Point mutations in a minibinder against a nucleoside 2-deoxyribosyltransferase

The most distinctive residue of this site was a phenylalanine on a target helix, which touched both helices of the 67-residue binder. The target was a nucleoside 2-deoxyribosyltransferase from Alphaproteobacteria. All structures and binding effects here were computed, and none has been tested experimentally.

Target sequence: MTTIYLAGPEVFLPDAMPIMAEKRRLARQFGFEPTGPGSDENQTPVKRTAAEIYARNDDAMRRADICLANITPFRGVSADPGTVYEIGFMIALGKSVFAYTNHPDDYGLRVRSIWYAGQTIDETSGRPRGPDGIAIEHHGMADNLMIDGGIEATGGKVFRAMALPADPARDLTIYFEALQTIASMRG

Starting binder: MDKKAKDAIKLKFEQIPDKAEEFRKNADEMSPEERERFIKRYLEFIEETVTFVEKALRIEKEELAKQ

Folding the sequences together gives this model.
Amino acid sequence: MTTIYLAGPEVFLPDAMPIMAEKRRLARQFGFEPTGPGSDENQTPVKRTAAEIYARNDDAMRRADICLANITPFRGVSADPGTVYEIGFMIALGKSVFAYTNHPDDYGLRVRSIWYAGQTIDETSGRPRGPDGIAIEHHGMADNLMIDGGIEATGGKVFRAMALPADPARDLTIYFEALQTIASMRG
Amino acid sequence: MDKKAKDAIKLKFEQIPDKAEEFRKNADEMSPEERERFIKRYLEFIEETVTFVEKALRIEKEELAKQ
Repeated sequence: MTTIYLAGPEVFLPDAMPIMAEKRRLARQFGFEPTGPGSDENQTPVKRTAAEIYARNDDAMRRADICLANITPFRGVSADPGTVYEIGFMIALGKSVFAYTNHPDDYGLRVRSIWYAGQTIDETSGRPRGPDGIAIEHHGMADNLMIDGGIEATGGKVFRAMALPADPARDLTIYFEALQTIASMRG
Repeated sequence: MDKKAKDAIKLKFEQIPDKAEEFRKNADEMSPEERERFIKRYLEFIEETVTFVEKALRIEKEELAKQ
């Protein structure tokens, strides 16, 4: 049984429990055993310190065979930093890492449209820069090149939506597609 | 066929012509680099769609064979 670490910011949502339960159900439908944040759903609630939460997730990442991370931009133009940490951690462990995003745009386009929101971009040096002079990535990737590039280096893939769904924080269409593809690769 | 798989296929079939029309409307305003990136992503999406649909049909065939 392949154990899959499900990383993502869903734990922060007010309806985290049912969304995470559905993600686990779908993972099991494709023959994966899910693990990761909130995976003790049928236990008596236990208040945990940040250090205890980290230790549990550290252990889960080390035990899992692969990772599937939700890198849909969270509170900004890029993935949740905790999720990015988990991606990097599992890459370093030599695990195959996959990700999905509900946002169709390239990272550089989100920096232009969201971070710089209508401000003039300096195109004159062959490298686009905001009005503050900071360079804007334009590698055609879903997120920062270290995230996408690291994932691809494990033999994994970033699954991207072609259009922004109505509820990007909760939509599971691309997640479902990722599970089917990953399951087919391993069988 | 699983309902989520049917919904995903329907969405992909809607998005293919929508993205083609986006190119038709905007291609003359795109730089050569922007056109290349758009076309590359579109072709990748077509390939992914074919792969997803073929696997969904195979899964359905296997499930029916168990009945």

That phenylalanine, F176, packed against binder residues D2, K4, A5 and F52. Each mutant was built on and compared with the template, meaning the best design up to that point.

1. R41M replaced an arginine on binder helix 2 that hydrogen-bonded to the backbone of target P104 and A161 and lay against target R160, despite their like charges. The mutation decreased predicted affinity and was dropped. No reliable bound arrangement emerged, but a methionine side chain cannot donate those hydrogen bonds, which probably outweighed any relief from repulsion.

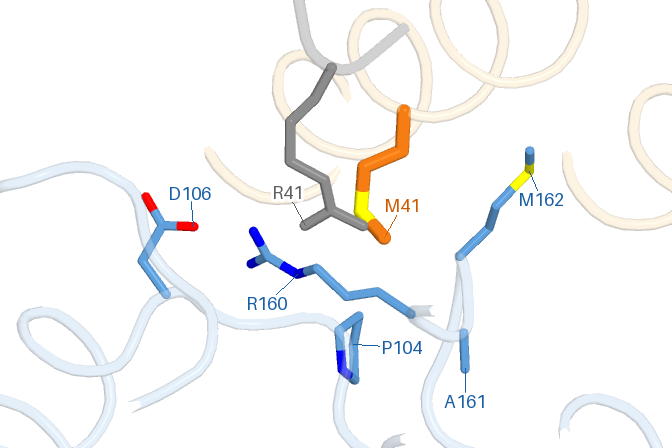
R41M is shown near target P104, D106, R160 and A161, with the old side chain gray, the new one orange and target residues blue. Each close-up shows one of several predicted models, with close polar atoms joined by dashes; the text follows the consensus of the predictions, so the two can differ.

2. F45I changed a helix 2 phenylalanine that rested on target M162. This mutant's predicted affinity sank below the template's. Its placement on the target was uncertain, though a shorter, branched side chain plausibly covered the methionine less well than a flat ring.

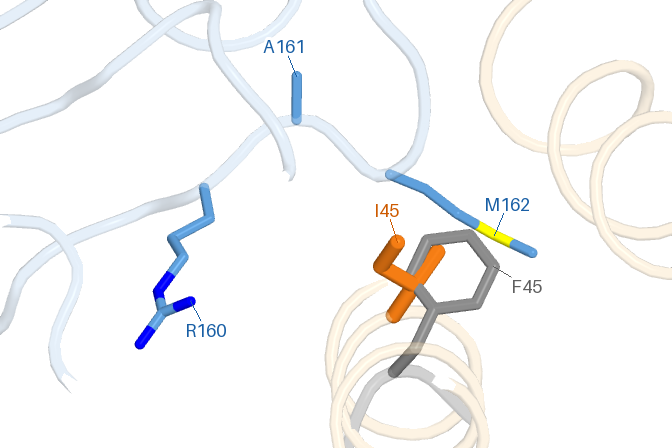
F45I is shown beside target R160, A161 and M162.

3. A8Q lengthened a helix 1 alanine that only grazed target T173. Modeled recognition of the target was poorer, and the complex was too uncertain to read contacts from. The alanine may have occupied a spot with little room for more.

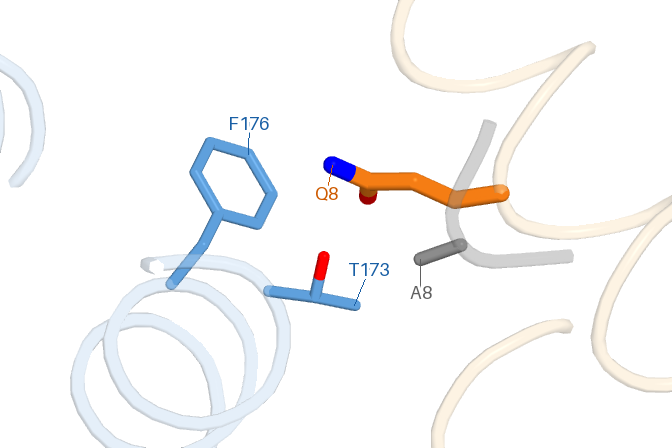
A8Q is laid onto the template's pose, near target T173 and F176.

4. A8E put an acid in place of the same alanine at the edge of target T173. The change lowered computed affinity, again without a trustworthy binding mode. Size was a likely problem, and repulsion from target E177 could have added to it.

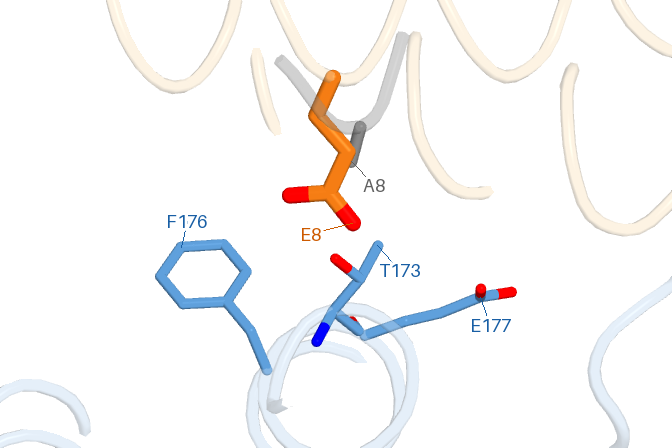
A8E is laid onto the template's pose, near target T173, F176 and E177.

5. Q15F introduced a ring on helix 1, where glutamine had just brushed target M162 and A163. Expected affinity fell below that of the template, which was still the starting design. The mutant could not be placed with confidence, so its contacts offered no explanation.

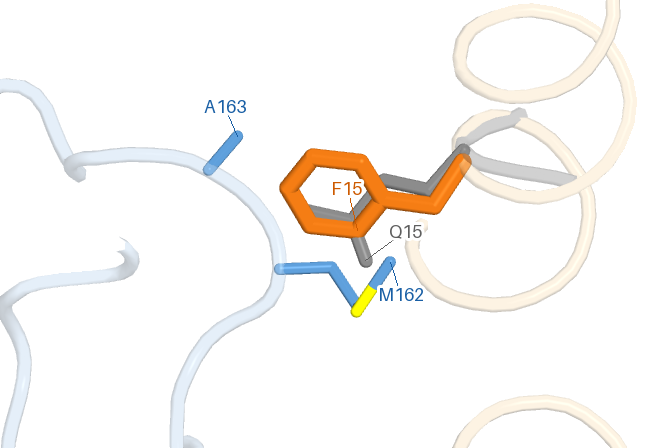
Q15F is overlaid on the template's pose, beside target M162 and A163.

6. K4R exchanged a helix 1 lysine that formed a salt bridge with target E22 and packed against target L26 and F176. Predicted recognition was better, and this mutant became the template. Arginine kept all those contacts, although it also came near the positive charge of target R25. Its longer reach and broad guanidinium group may have paired with E22 more comfortably.

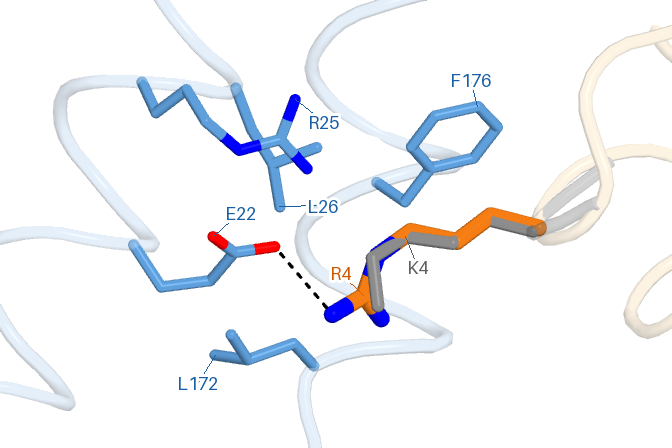
K4R is shown among target E22, R25, L26 and F176.

7. E48D shortened a helix 2 acid that was paired with target K157. The mutation increased predicted affinity and was carried forward alongside K4R. Aspartate kept the salt bridge and sat near the like charge of target E177, so the contacts did not explain the gain. Possibly the shorter side chain gave up less freedom on pairing.

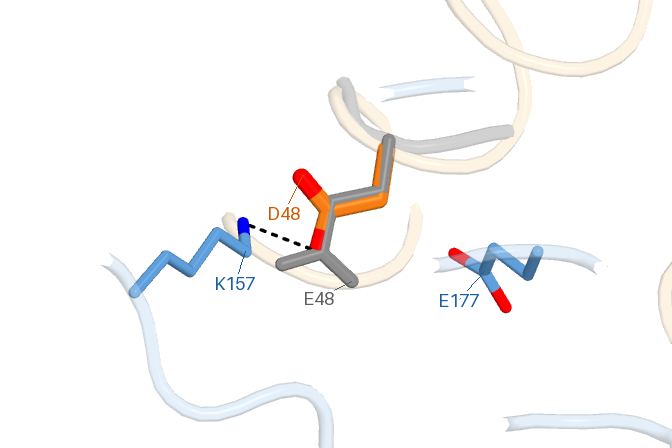
E48D is shown with target K157 and E177.

8. R4F replaced the newly adopted arginine, which paired with target E22 and lay on L26 and F176, close to R25. Computed affinity dropped below the template's. The ring packed against target L26, L172 and F176, but the salt bridge was gone. Extra hydrophobic contact apparently did not repay the lost charge pair.

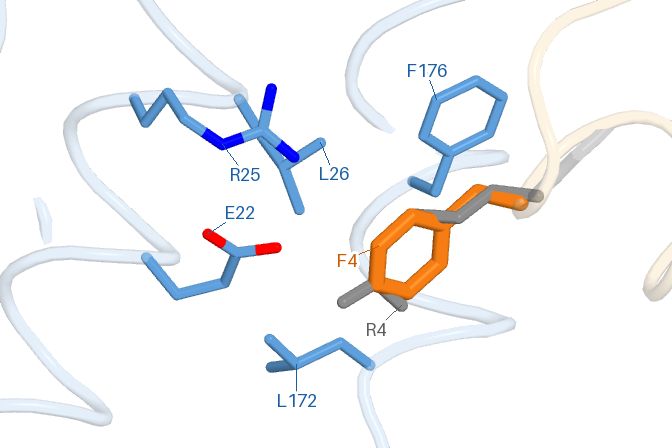
R4F is shown among target E22, L26, L172 and F176.

9. R4I substituted a branched hydrocarbon for that same arginine, the partner of target E22, L26 and F176. Modeled recognition was far poorer. Isoleucine still touched L26 and F176 but could not pair with E22, and elsewhere a salt bridge between binder R37 and target D106 disappeared. That additional loss may help account for the size of the drop.

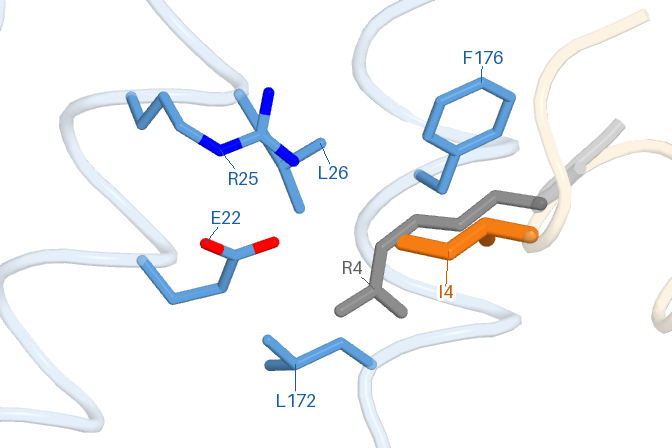
R4I is shown near target E22, R25, L26 and F176.

10. F45M put a flexible chain in place of the ring that lay on target M162. The change sharply decreased predicted affinity and left no dependable picture of the complex. Taken with F45I, it suggested that this position needed the size or flat face of a ring as well as hydrophobicity.

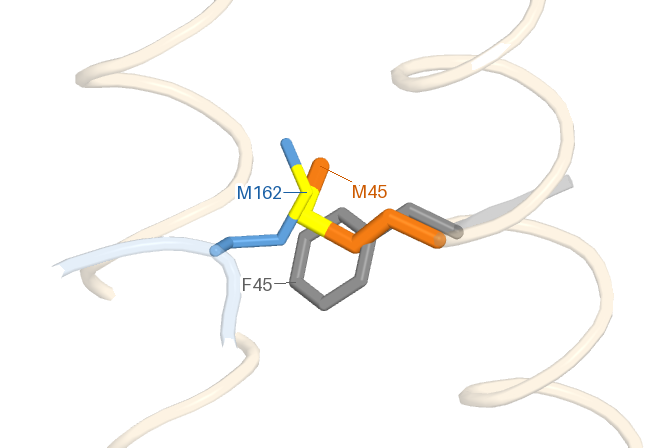
F45M is shown next to target M162.

11. R4L placed leucine where arginine had reached target E22 while resting on L26 and F176. The mutant's expected affinity fell short of the template's, so R4 stayed. Leucine preserved the packing without the salt bridge, as phenylalanine and isoleucine had, which pointed to the missing positive charge as their shared weakness.

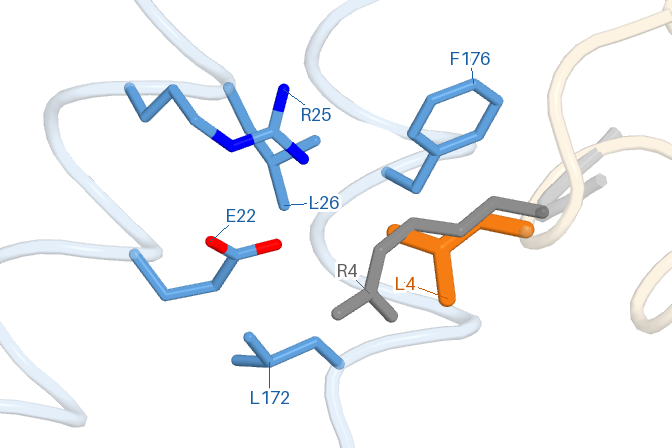
R4L is shown with target E22, R25, L26 and F176.

12. F52V shrank a helix 2 residue that packed against target F176, E177 and Q180 and also made a backbone hydrogen bond with Q180. Predicted recognition was much poorer, with no well-defined binding mode. Valine was probably too small to span that stretch of the target helix.

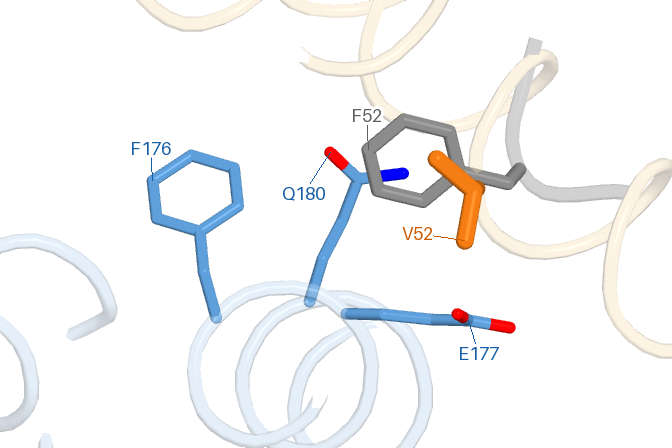
F52V is laid onto the template's pose, beside target F176, E177 and Q180.

13. K55N swapped a helix 2 lysine, which leaned on target Q180 and S184, for a short neutral amide. The mutation greatly increased computed affinity and joined K4R and E48D in the template. Asparagine stayed against Q180 and hydrogen-bonded to S184, while binder R58 gained its own hydrogen bond to that serine. Turning simple contact into directed polar bonds was the likely benefit.

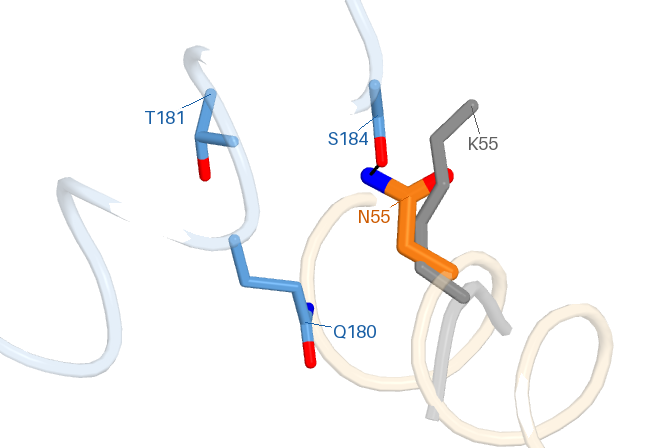
K55N is shown near target Q180, T181 and S184.

14. F52Y added a hydroxyl to the ring that lay across target F176, E177 and Q180. Predicted affinity sank far below the template's. Tyrosine kept the contacts with E177 and Q180, including the backbone hydrogen bond, and binder N55 gained packing against target S184, but the ring no longer touched F176. Making room for the hydroxyl may have displaced it from that aromatic partner.

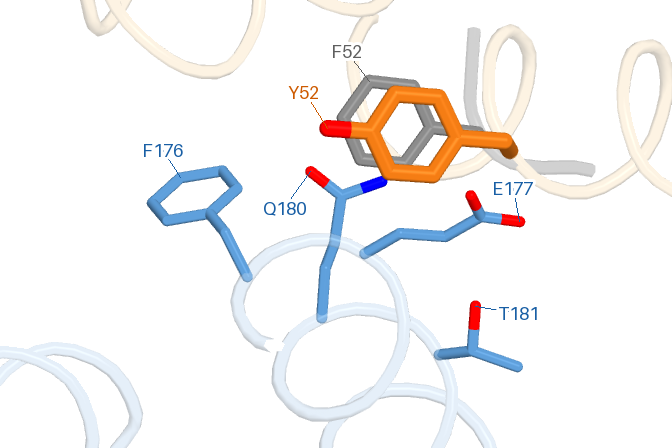
F52Y is shown with target F176, E177, Q180 and T181.

15. A8W brought a bulky indole to the position where alanine had skimmed target T173. Modeled recognition was poorer. Tryptophan packed against target T173 and E177 and hydrogen-bonded to E177. However, binder D2 lost its packing on target F176, binder K12 its salt bridge with E177, and binder K19 its hydrogen bond to the backbone of target M162. The bulk seemed to shift helix 1, consistent with the crowding suspected for glutamine and glutamate.

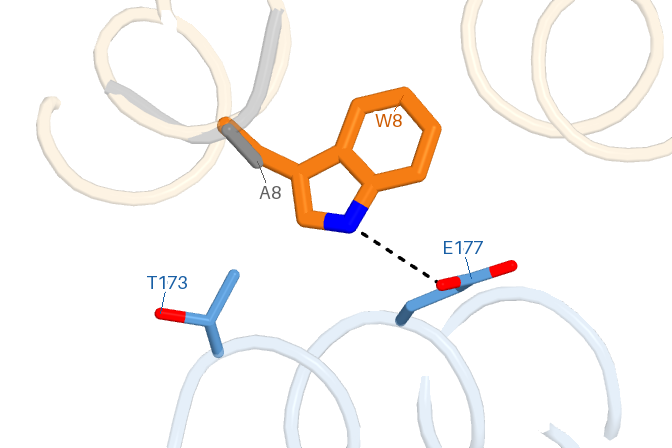
A8W is shown beside target T173 and E177.

16. A56K put a long, charged side chain on helix 2, where alanine had made only glancing contact with target Q180. The change strongly decreased predicted affinity and was not kept. The bound geometry was unresolved, so crowding against the target helix was only a possible cause.

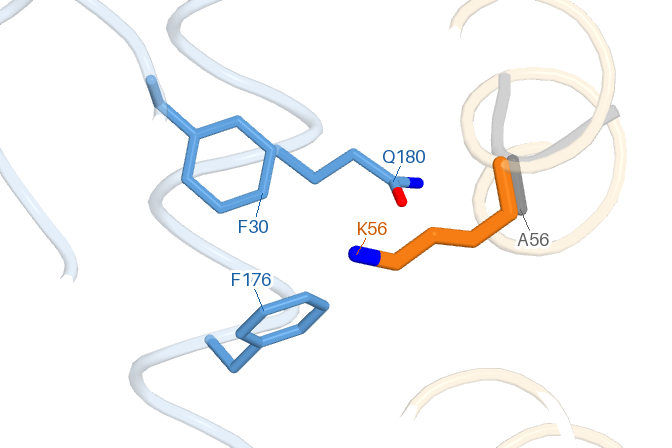
A56K is overlaid on the template's pose, near target F30, F176 and Q180.

The best design overall carried K4R, E48D and K55N. Its interface was modeled with confidence, and its predicted binding was far better than that of the starting binder.

Final binder: MDKRAKDAIKLKFEQIPDKAEEFRKNADEMSPEERERFIKRYLEFIEDTVTFVENALRIEKEELAKQ

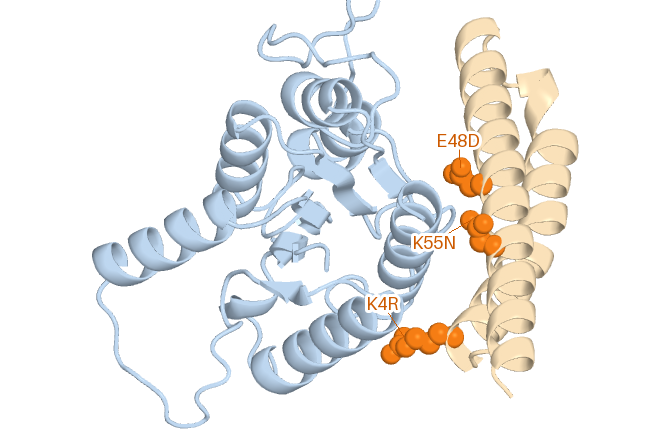
The whole final complex is shown with the target pale blue, the binder pale orange and the side chains that differ from the start as orange spheres.

For this target, the predictions favored aromatic packing supported by well-placed polar groups. Binder positions 45 and 52 did best with phenylalanine, the first against target M162 and the second across target F176, E177 and Q180. Arginine suited binder position 4, where it combined packing with a salt bridge to target E22, and position 41, where it bonded to the target backbone and, in the final design, paired with target D106. Short polar side chains were preferred at binder positions 48 and 55: aspartate facing target K157, and asparagine sharing target S184 with binder R58.

The predictions argued against trading the arginines at binder positions 4 and 41 for hydrophobic residues, replacing either of those phenylalanines with a nonaromatic side chain, or adding a hydroxyl at 52. They also favored leaving binder A8, Q15 and A56 alone, since every larger side chain tried at those lightly touching positions lowered expected affinity.